Substitutions in a nanobody against PilP

The target was the type IV pilus assembly protein PilP from Rhodobacterales, possibly a single domain of it.

Target sequence: MAESQTPKNVADTATIRAEIDLRRLSLLGVMGTEENPSALLRLPSGETAKVEPGTQVGRQVVAAIDDRGLALADHTGRTTWIQMPETRRGS

Starting nanobody, numbered sequentially like the target: QVQLAESGGGLVQPGGSLRLSCSASGGIDLGPYVGWYRQAPGKQRELVASITKGSDPKTNYADSVKGRFTISRDNVEKRVYLEMNNLKPEDTAVYYCNAFIDRREYWGQGTQVTVSS

This is the structural model for those sequences.
Amino acid sequence: MAESQTPKNVADTATIRAEIDLRRLSLLGVMGTEENPSALLRLPSGETAKVEPGTQVGRQVVAAIDDRGLALADHTGRTTWIQMPETRRGS
Amino acid sequence: QVQLAESGGGLVQPGGSLRLSCSASGGIDLGPYVGWYRQAPGKQRELVASITKGSDPKTNYADSVKGRFTISRDNVEKRVYLEMNNLKPEDTAVYYCNAFIDRREYWGQGTQVTVSS
């Protein structure tokens, strides 16, 4: 589990892995390099989590991150894209 | 236009092994996250294994294949492999490669794996 961002304690990590209403997630920013991209998400709880490709978010996994958005895939391969807000954020 | 291609499927006896391969047309990189999915007749498609790009790639496996399947990535050949060992009849399915390249999602046509019982 060394790759996941653990902000403060185990409870925060468990929250990012629990069932989450994807409609309440917000993409706050994209960062890192093209080879190692990451993003900041605001969870429904209001907390911020840093994610990267392969990070589990609820019952989804982060499949792609670029400067325009972040893709979440479920266990069947259905993809939900979360877009950057009206203003583009550089990576 | 980018197309993904799977290979390595076939008919095998229970306990046998197969190695699936996935690549993109034009020999381009498969992107930051590649997944192998499978779909058996009358069943919902399911993730089998996934792998990330980078110097320290992360892998994930469905519980039903842990310890039997290994996903790997060759950054020089720009291929992703699924090594399947100790195959069981319940592994019979069409296996699909899924990748995200330049923000676009791609699926291969699928390769049939049949484990005869």

All structures and binding effects described here were computed, and none was measured.

The first design combined Y33K in the binder's CDR1 with K58R in CDR2. Y33 had rested against target G54, V61 and A63, while K58 formed a salt bridge with target E52. With both substitutions, the binder's predicted hold loosened greatly, and the starting sequence remained the template. No reliable binding arrangement emerged. Placing a charge on a nonpolar patch may have been costly, but the two effects could not be separated.

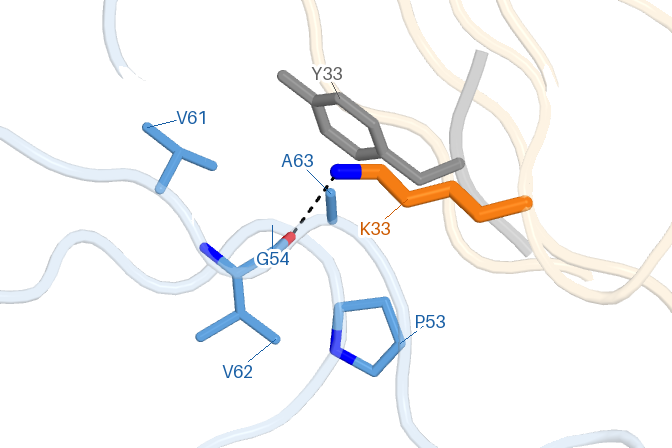
Y33K near target G54, V61 and A63, with the old side chain gray, the new one orange and target residues blue. Here and below, any dashes link polar atoms that lie close in one sampled model; the description keeps to bonds found in a majority of the models.

Next came T52S in CDR2 and D102R in CDR3. Binder T52 lay against target P53, and D102 had no lasting contact. When both were applied, predicted binding went up, and this design became the template. S52 still met P53, and R102 found no steady partner, so the contacts neither explained the gain nor assigned it to either substitution.

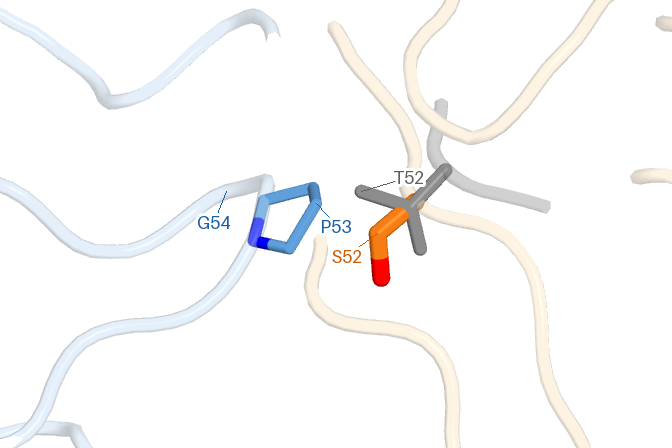
T52S beside target P53 and G54.

K58G removed the lysine side chain that lay along target E52 and G54 and paired with the glutamate's charge. Under this substitution, predicted affinity hardly moved, and the template was kept. G58 made no steady contact, and binder N60 lost its hydrogen bond to the target G54 backbone. However, binder S55 and D56 gained hydrogen bonds to target E52, which may have compensated.

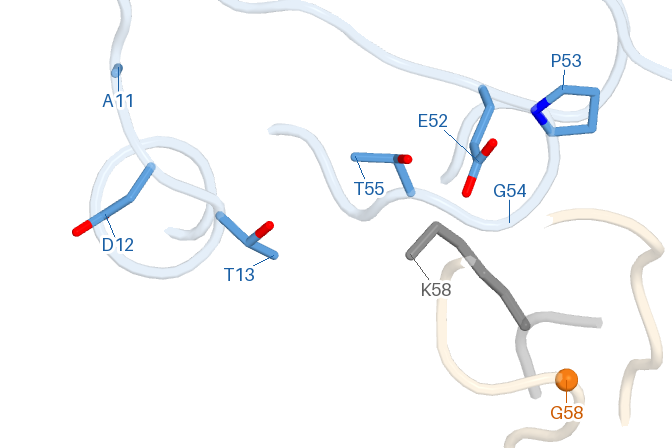
K58G near target E52, P53, G54 and T55.

S52Q lengthened the binder side chain next to target P53. With glutamine there, the modelled hold weakened sharply, and serine was retained. The binder could no longer be placed with confidence, perhaps because the longer side chain did not fit.

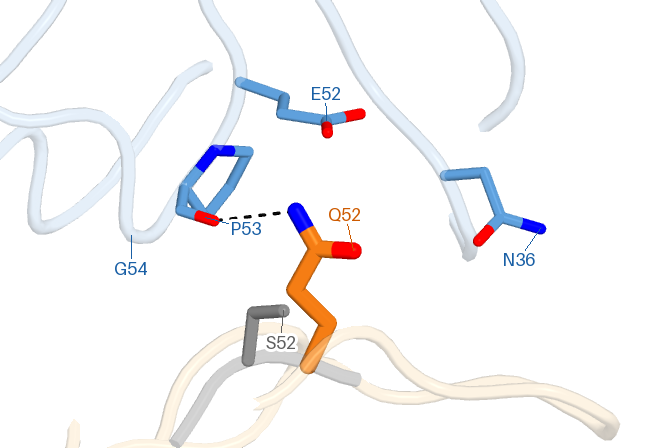
S52Q near target N36, E52, P53 and G54.

S52D put an acid in place of the same serine against target P53. When it was applied, predicted binding fell steeply, and the template stood. The aspartate still touched P53 but lay close to target E52, suggesting repulsion between the negative charges.

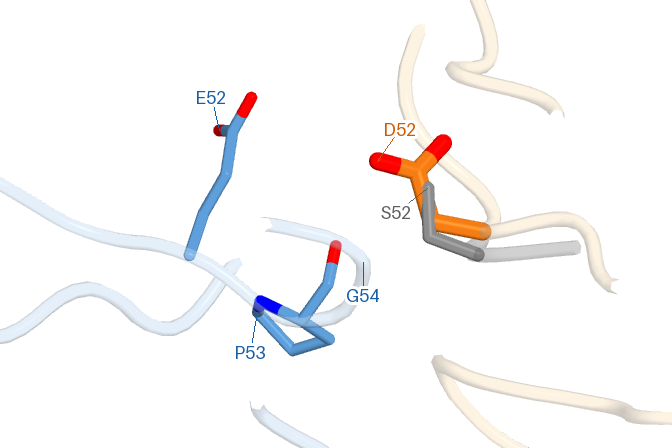
S52D near target E52, P53 and G54.

F100D replaced a CDR3 ring that covered target A63, A64, T79 and W81. Under F100D, computed affinity stayed about level, and F100 was kept. The aspartate touched only A64. The contacts did not explain why so much packing could go at so little cost, a reminder that a well-connected residue need not be essential.

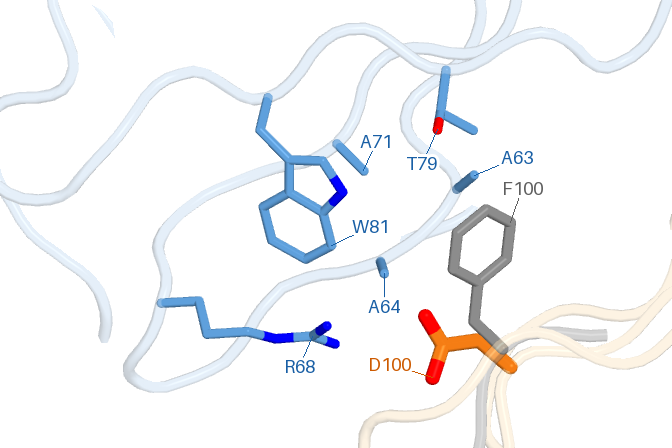
F100D near target A63, A64, T79 and W81.

E105K reversed the charge of a CDR3 residue that only grazed target G77 and T79. With lysine there, the predicted hold was essentially unchanged, and the substitution was not adopted. K105 formed a hydrogen bond to the G77 backbone, while binder Y33 lost contact with target G54. Charge seemed to matter little at this position.

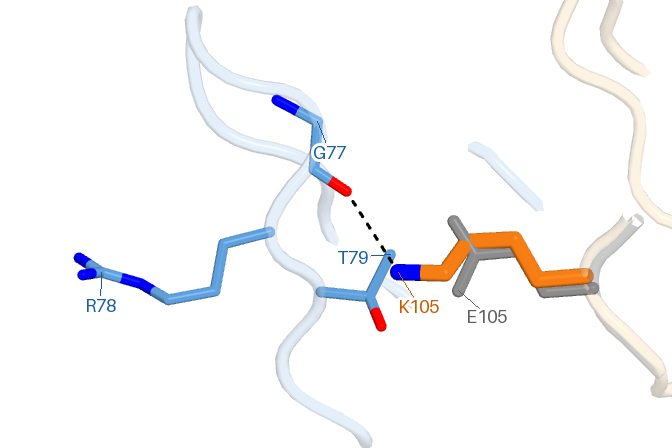
E105K beside target G77, R78 and T79.

Another design paired Y33S with R103N. Y33 covered target G54, V61 and A63, while R103 in CDR3 leaned on target D66 and W81, near the like charge of target R68. When both were applied, predicted binding went down, so neither was kept. S33 reached only A63, whereas N103 touched D66 and hydrogen-bonded to it. Lost ring packing was a plausible cause, although the pair did not isolate it.

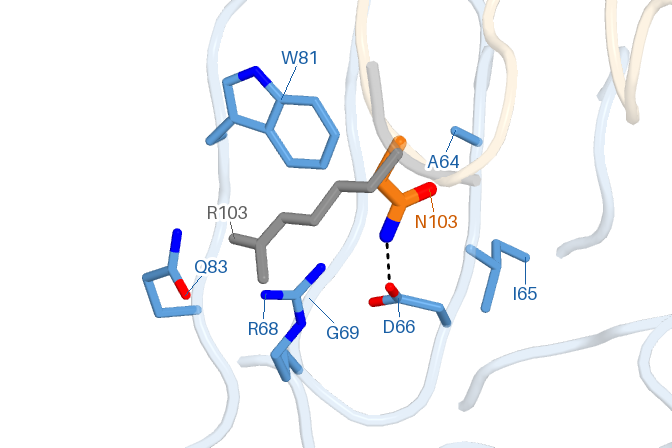
R103N near target D66, R68 and W81.

S52F and K53Y placed two aromatic residues in CDR2, where S52 had met target P53 and K53 had brushed target E35 and N36. Under this pair, predicted affinity dropped a long way, and the template stayed. F52 spread over target E52, P53 and G54, and Y53 skimmed E35. Binder S55 gained a backbone hydrogen bond to target N36, but binder K58 lost its packing against target E52 and N60 its bond to target G54. The added bulk may have displaced the loop, with either ring possibly responsible.

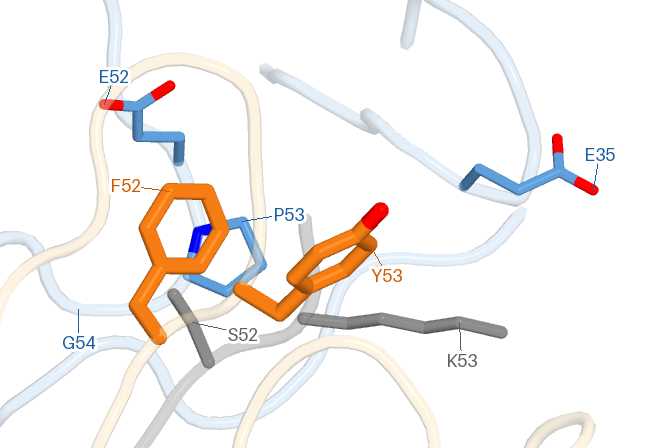
S52F and K53Y near target E35, E52, P53 and G54.

P32L changed a CDR1 proline that sat against target P53. With leucine there, the predicted hold tightened, and this design became the template. L32 kept the P53 contact and also reached target P37. Its longer nonpolar side chain probably buried more surface by spanning the two proline rings.

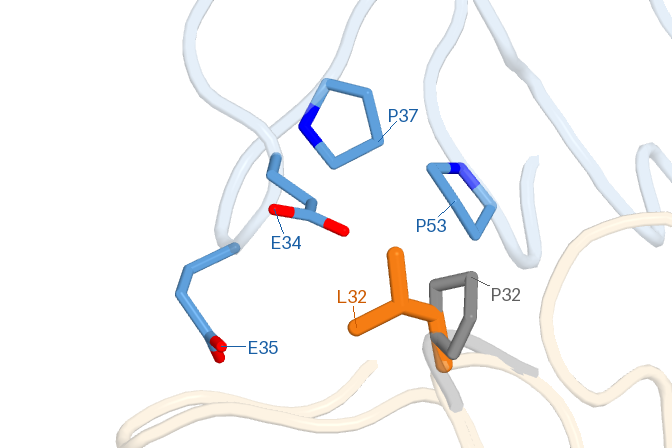
P32L near target E34, E35, P37 and P53.

Y33H exchanged the binder's ring over target G54, V61 and A63 for a smaller one. When it was applied, computed binding stayed roughly flat, and tyrosine was retained. H33 kept V61 and A63 and touched target P53 instead of G54. A flat ring of either kind seemed able to cover this patch.

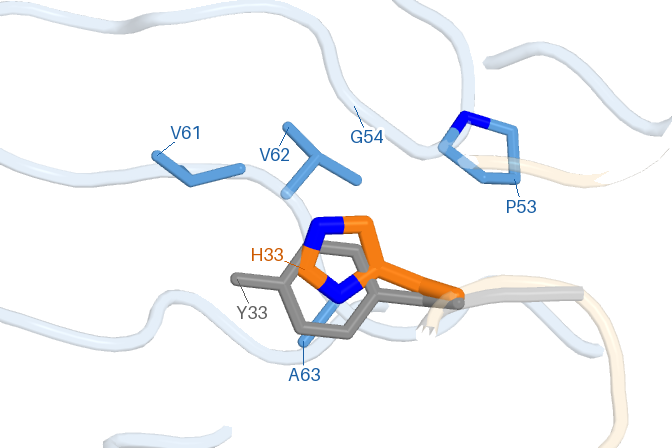
Y33H near target P53, G54, V61 and A63.

Y33R brought a long, charged side chain to the tyrosine's place over target G54, V61 and A63. Under Y33R, predicted affinity moved downward, and the template was kept. R33 met V61 and A63 but not G54. Since histidine had also let go of G54, the likelier problem was a flexible, charged group on a nonpolar surface.

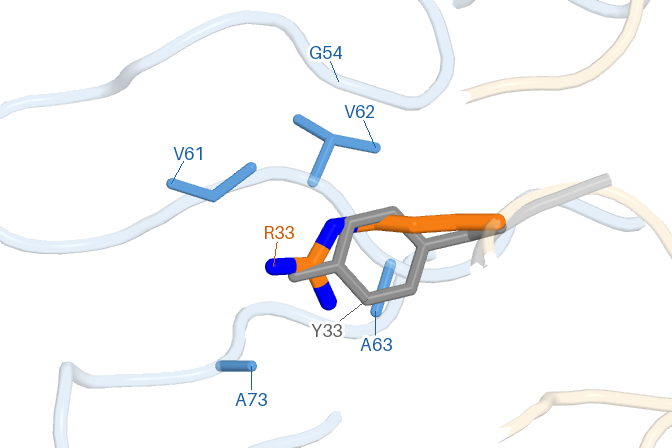
Y33R near target G54, V61 and A63.

S52G removed a binder side chain that, in this template, made only light contact with target P53. With glycine there, the modelled hold was much the same, and serine stayed. G52 grazed target P53 and G54, while binder Y33 lost its contact with G54 and binder K58 its salt bridge to target E52. Smallness appeared to matter more here than the serine hydroxyl.

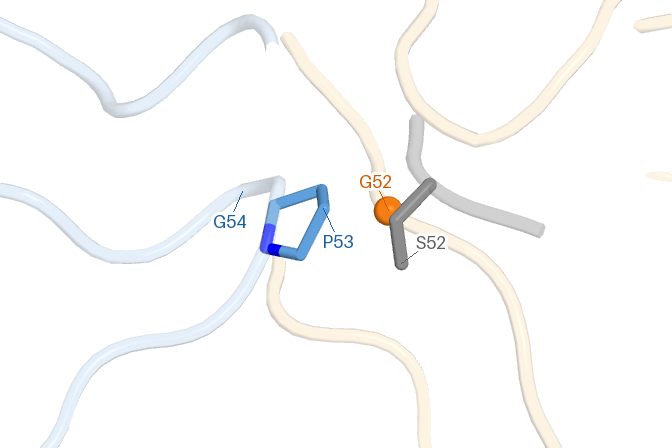
S52G beside target P53 and G54.

R103H replaced an arginine that now formed salt bridges with target D66 and D67 and lay against D66 and the positively charged target R68. When it was applied, predicted binding changed little, and it was not carried forward. H103 touched and hydrogen-bonded to D66 and made a backbone hydrogen bond with R68. These bonds and relief from repulsion may have offset the lost salt bridges.

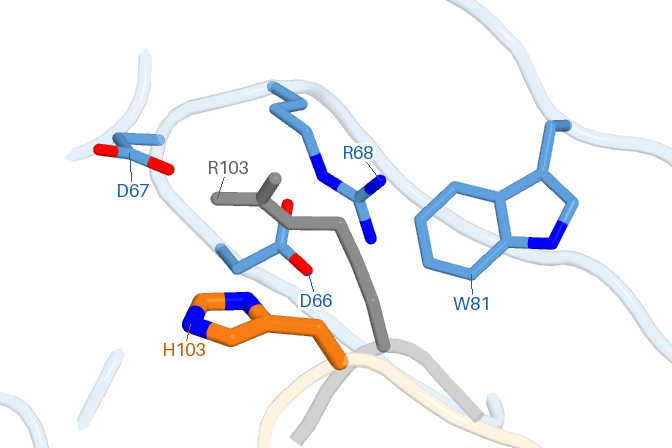
R103H near target D66, D67, R68 and W81.

K58V was then combined with R102N. K58 lay against target E52 and G54 and formed a salt bridge with the former, while R102 had no steady partner. Under the pair, computed affinity declined, and both were set aside. V58 kept the packing without the salt bridge, N102 remained unengaged, and target P53 traded its contact with binder L32 for one with Y33. As K58G had been tolerated, the missing salt bridge was an incomplete explanation. The CDR1 shift or the loss of R102 could also have contributed.

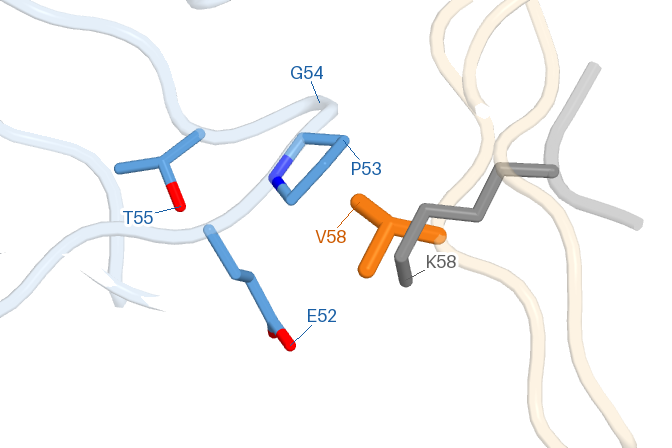
K58V near target E52, P53, G54 and T55.

S52D was tried again, now in the template carrying L32, where the serine only skimmed target P53. With aspartate there, the predicted hold loosened greatly, and serine was kept. Binder D52 also just skimmed P53, and no close approach to target E52 was noted this time. The contacts did not explain the loss, though confining a charge in a tight space could account for both aspartate results.

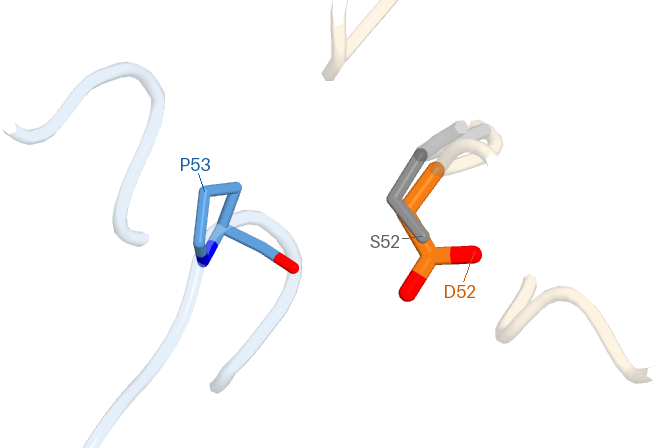
S52D beside target P53.

Y33N and R103Y were made together. Y33 covered target G54, V61 and A63, and R103 bridged to target D66 and D67 while lying against target R68. When both were applied, predicted binding fell sharply, and the template remained. N33 held only A63 and Y103 only D66, although binder F100 gained contact with target A71. Both sites lost interactions, so either substitution could have caused the drop.

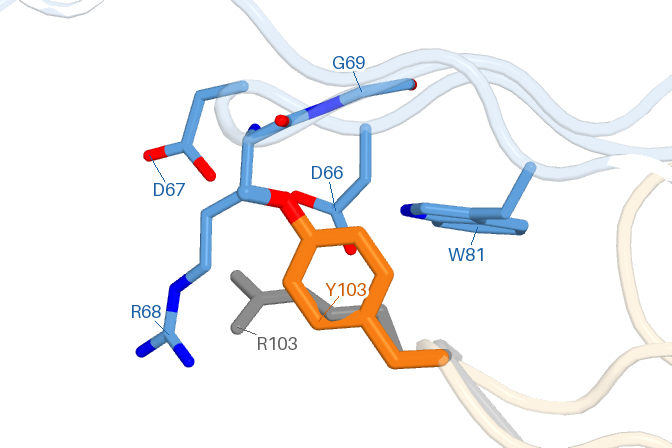
R103Y near target D66, D67, R68 and W81.

R103S shortened that same arginine, with its salt bridges to target D66 and D67 and its closeness to target R68. Under R103S, predicted affinity moved upward, and this design became the template. S103 hydrogen-bonded to D66 and nestled against it and target W81. Serine probably kept a useful polar bond while avoiding repulsion from R68. Histidine had also bonded to D66 without a gain, so the compact fit beside W81 may have mattered too.

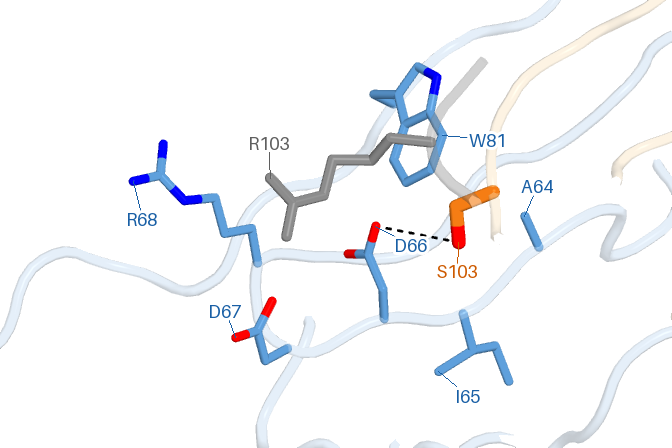
R103S near target D66, D67, R68 and W81.

S55R altered a CDR2 serine with no lasting target contact. With arginine there, the modelled hold was about the same, and serine was retained. R55 found no steady partner either, which probably explained the indifference.

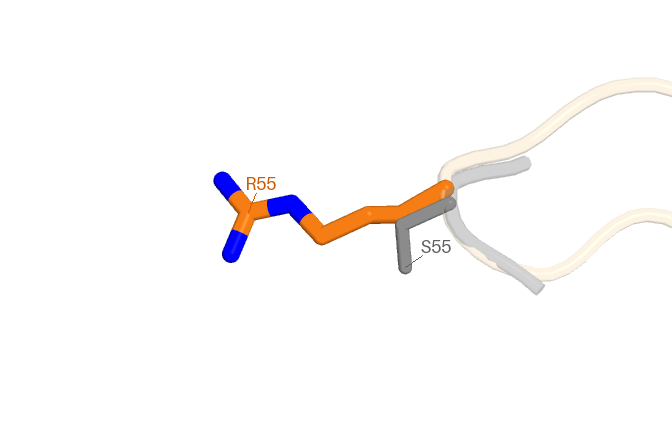
S55R, with no target residue close enough to be drawn.

The best design overall carried P32L, T52S, D102R and R103S. It was predicted to bind far better than the starting nanobody, and its interface was modelled with confidence.

Final sequence: QVQLAESGGGLVQPGGSLRLSCSASGGIDLGLYVGWYRQAPGKQRELVASISKGSDPKTNYADSVKGRFTISRDNVEKRVYLEMNNLKPEDTAVYYCNAFIRSREYWGQGTQVTVSS

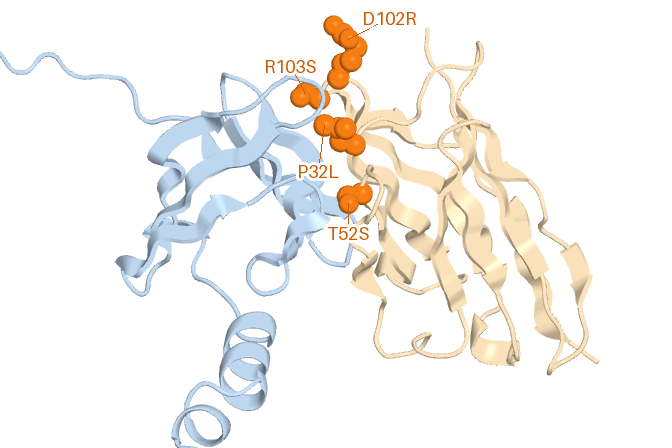
The whole final complex, with the target pale blue, the binder pale orange and side chains that differ from the start as orange spheres.

Against this target, the predictions favored nonpolar coverage from CDR1: leucine at binder position 32 to span target P37 and P53, and tyrosine or histidine at 33 over target V61 and A63. At 103 they favored a small, neutral hydrogen-bonding residue beside target D66 and W81. Position 52 suited a small, uncharged residue such as serine or glycine, and R102 was kept without a demonstrated role of its own.

The binder's framework also carried part of the modelled interface, with Y37, Q44, R45, L47 and W107 meeting target H75, T76 and G77, and N60 bonding to the target G54 backbone. None of these was varied, so their side-chain needs remained untested. Binder K58 and F100 made clear contacts, yet each tolerated a drastic substitution, as did the peripheral S55 and E105. What the predictions argued against was an acid or a large side chain at 52, arginine at 33 and, less certainly because they were only tried in pairs, lysine or small polar residues in place of that ring.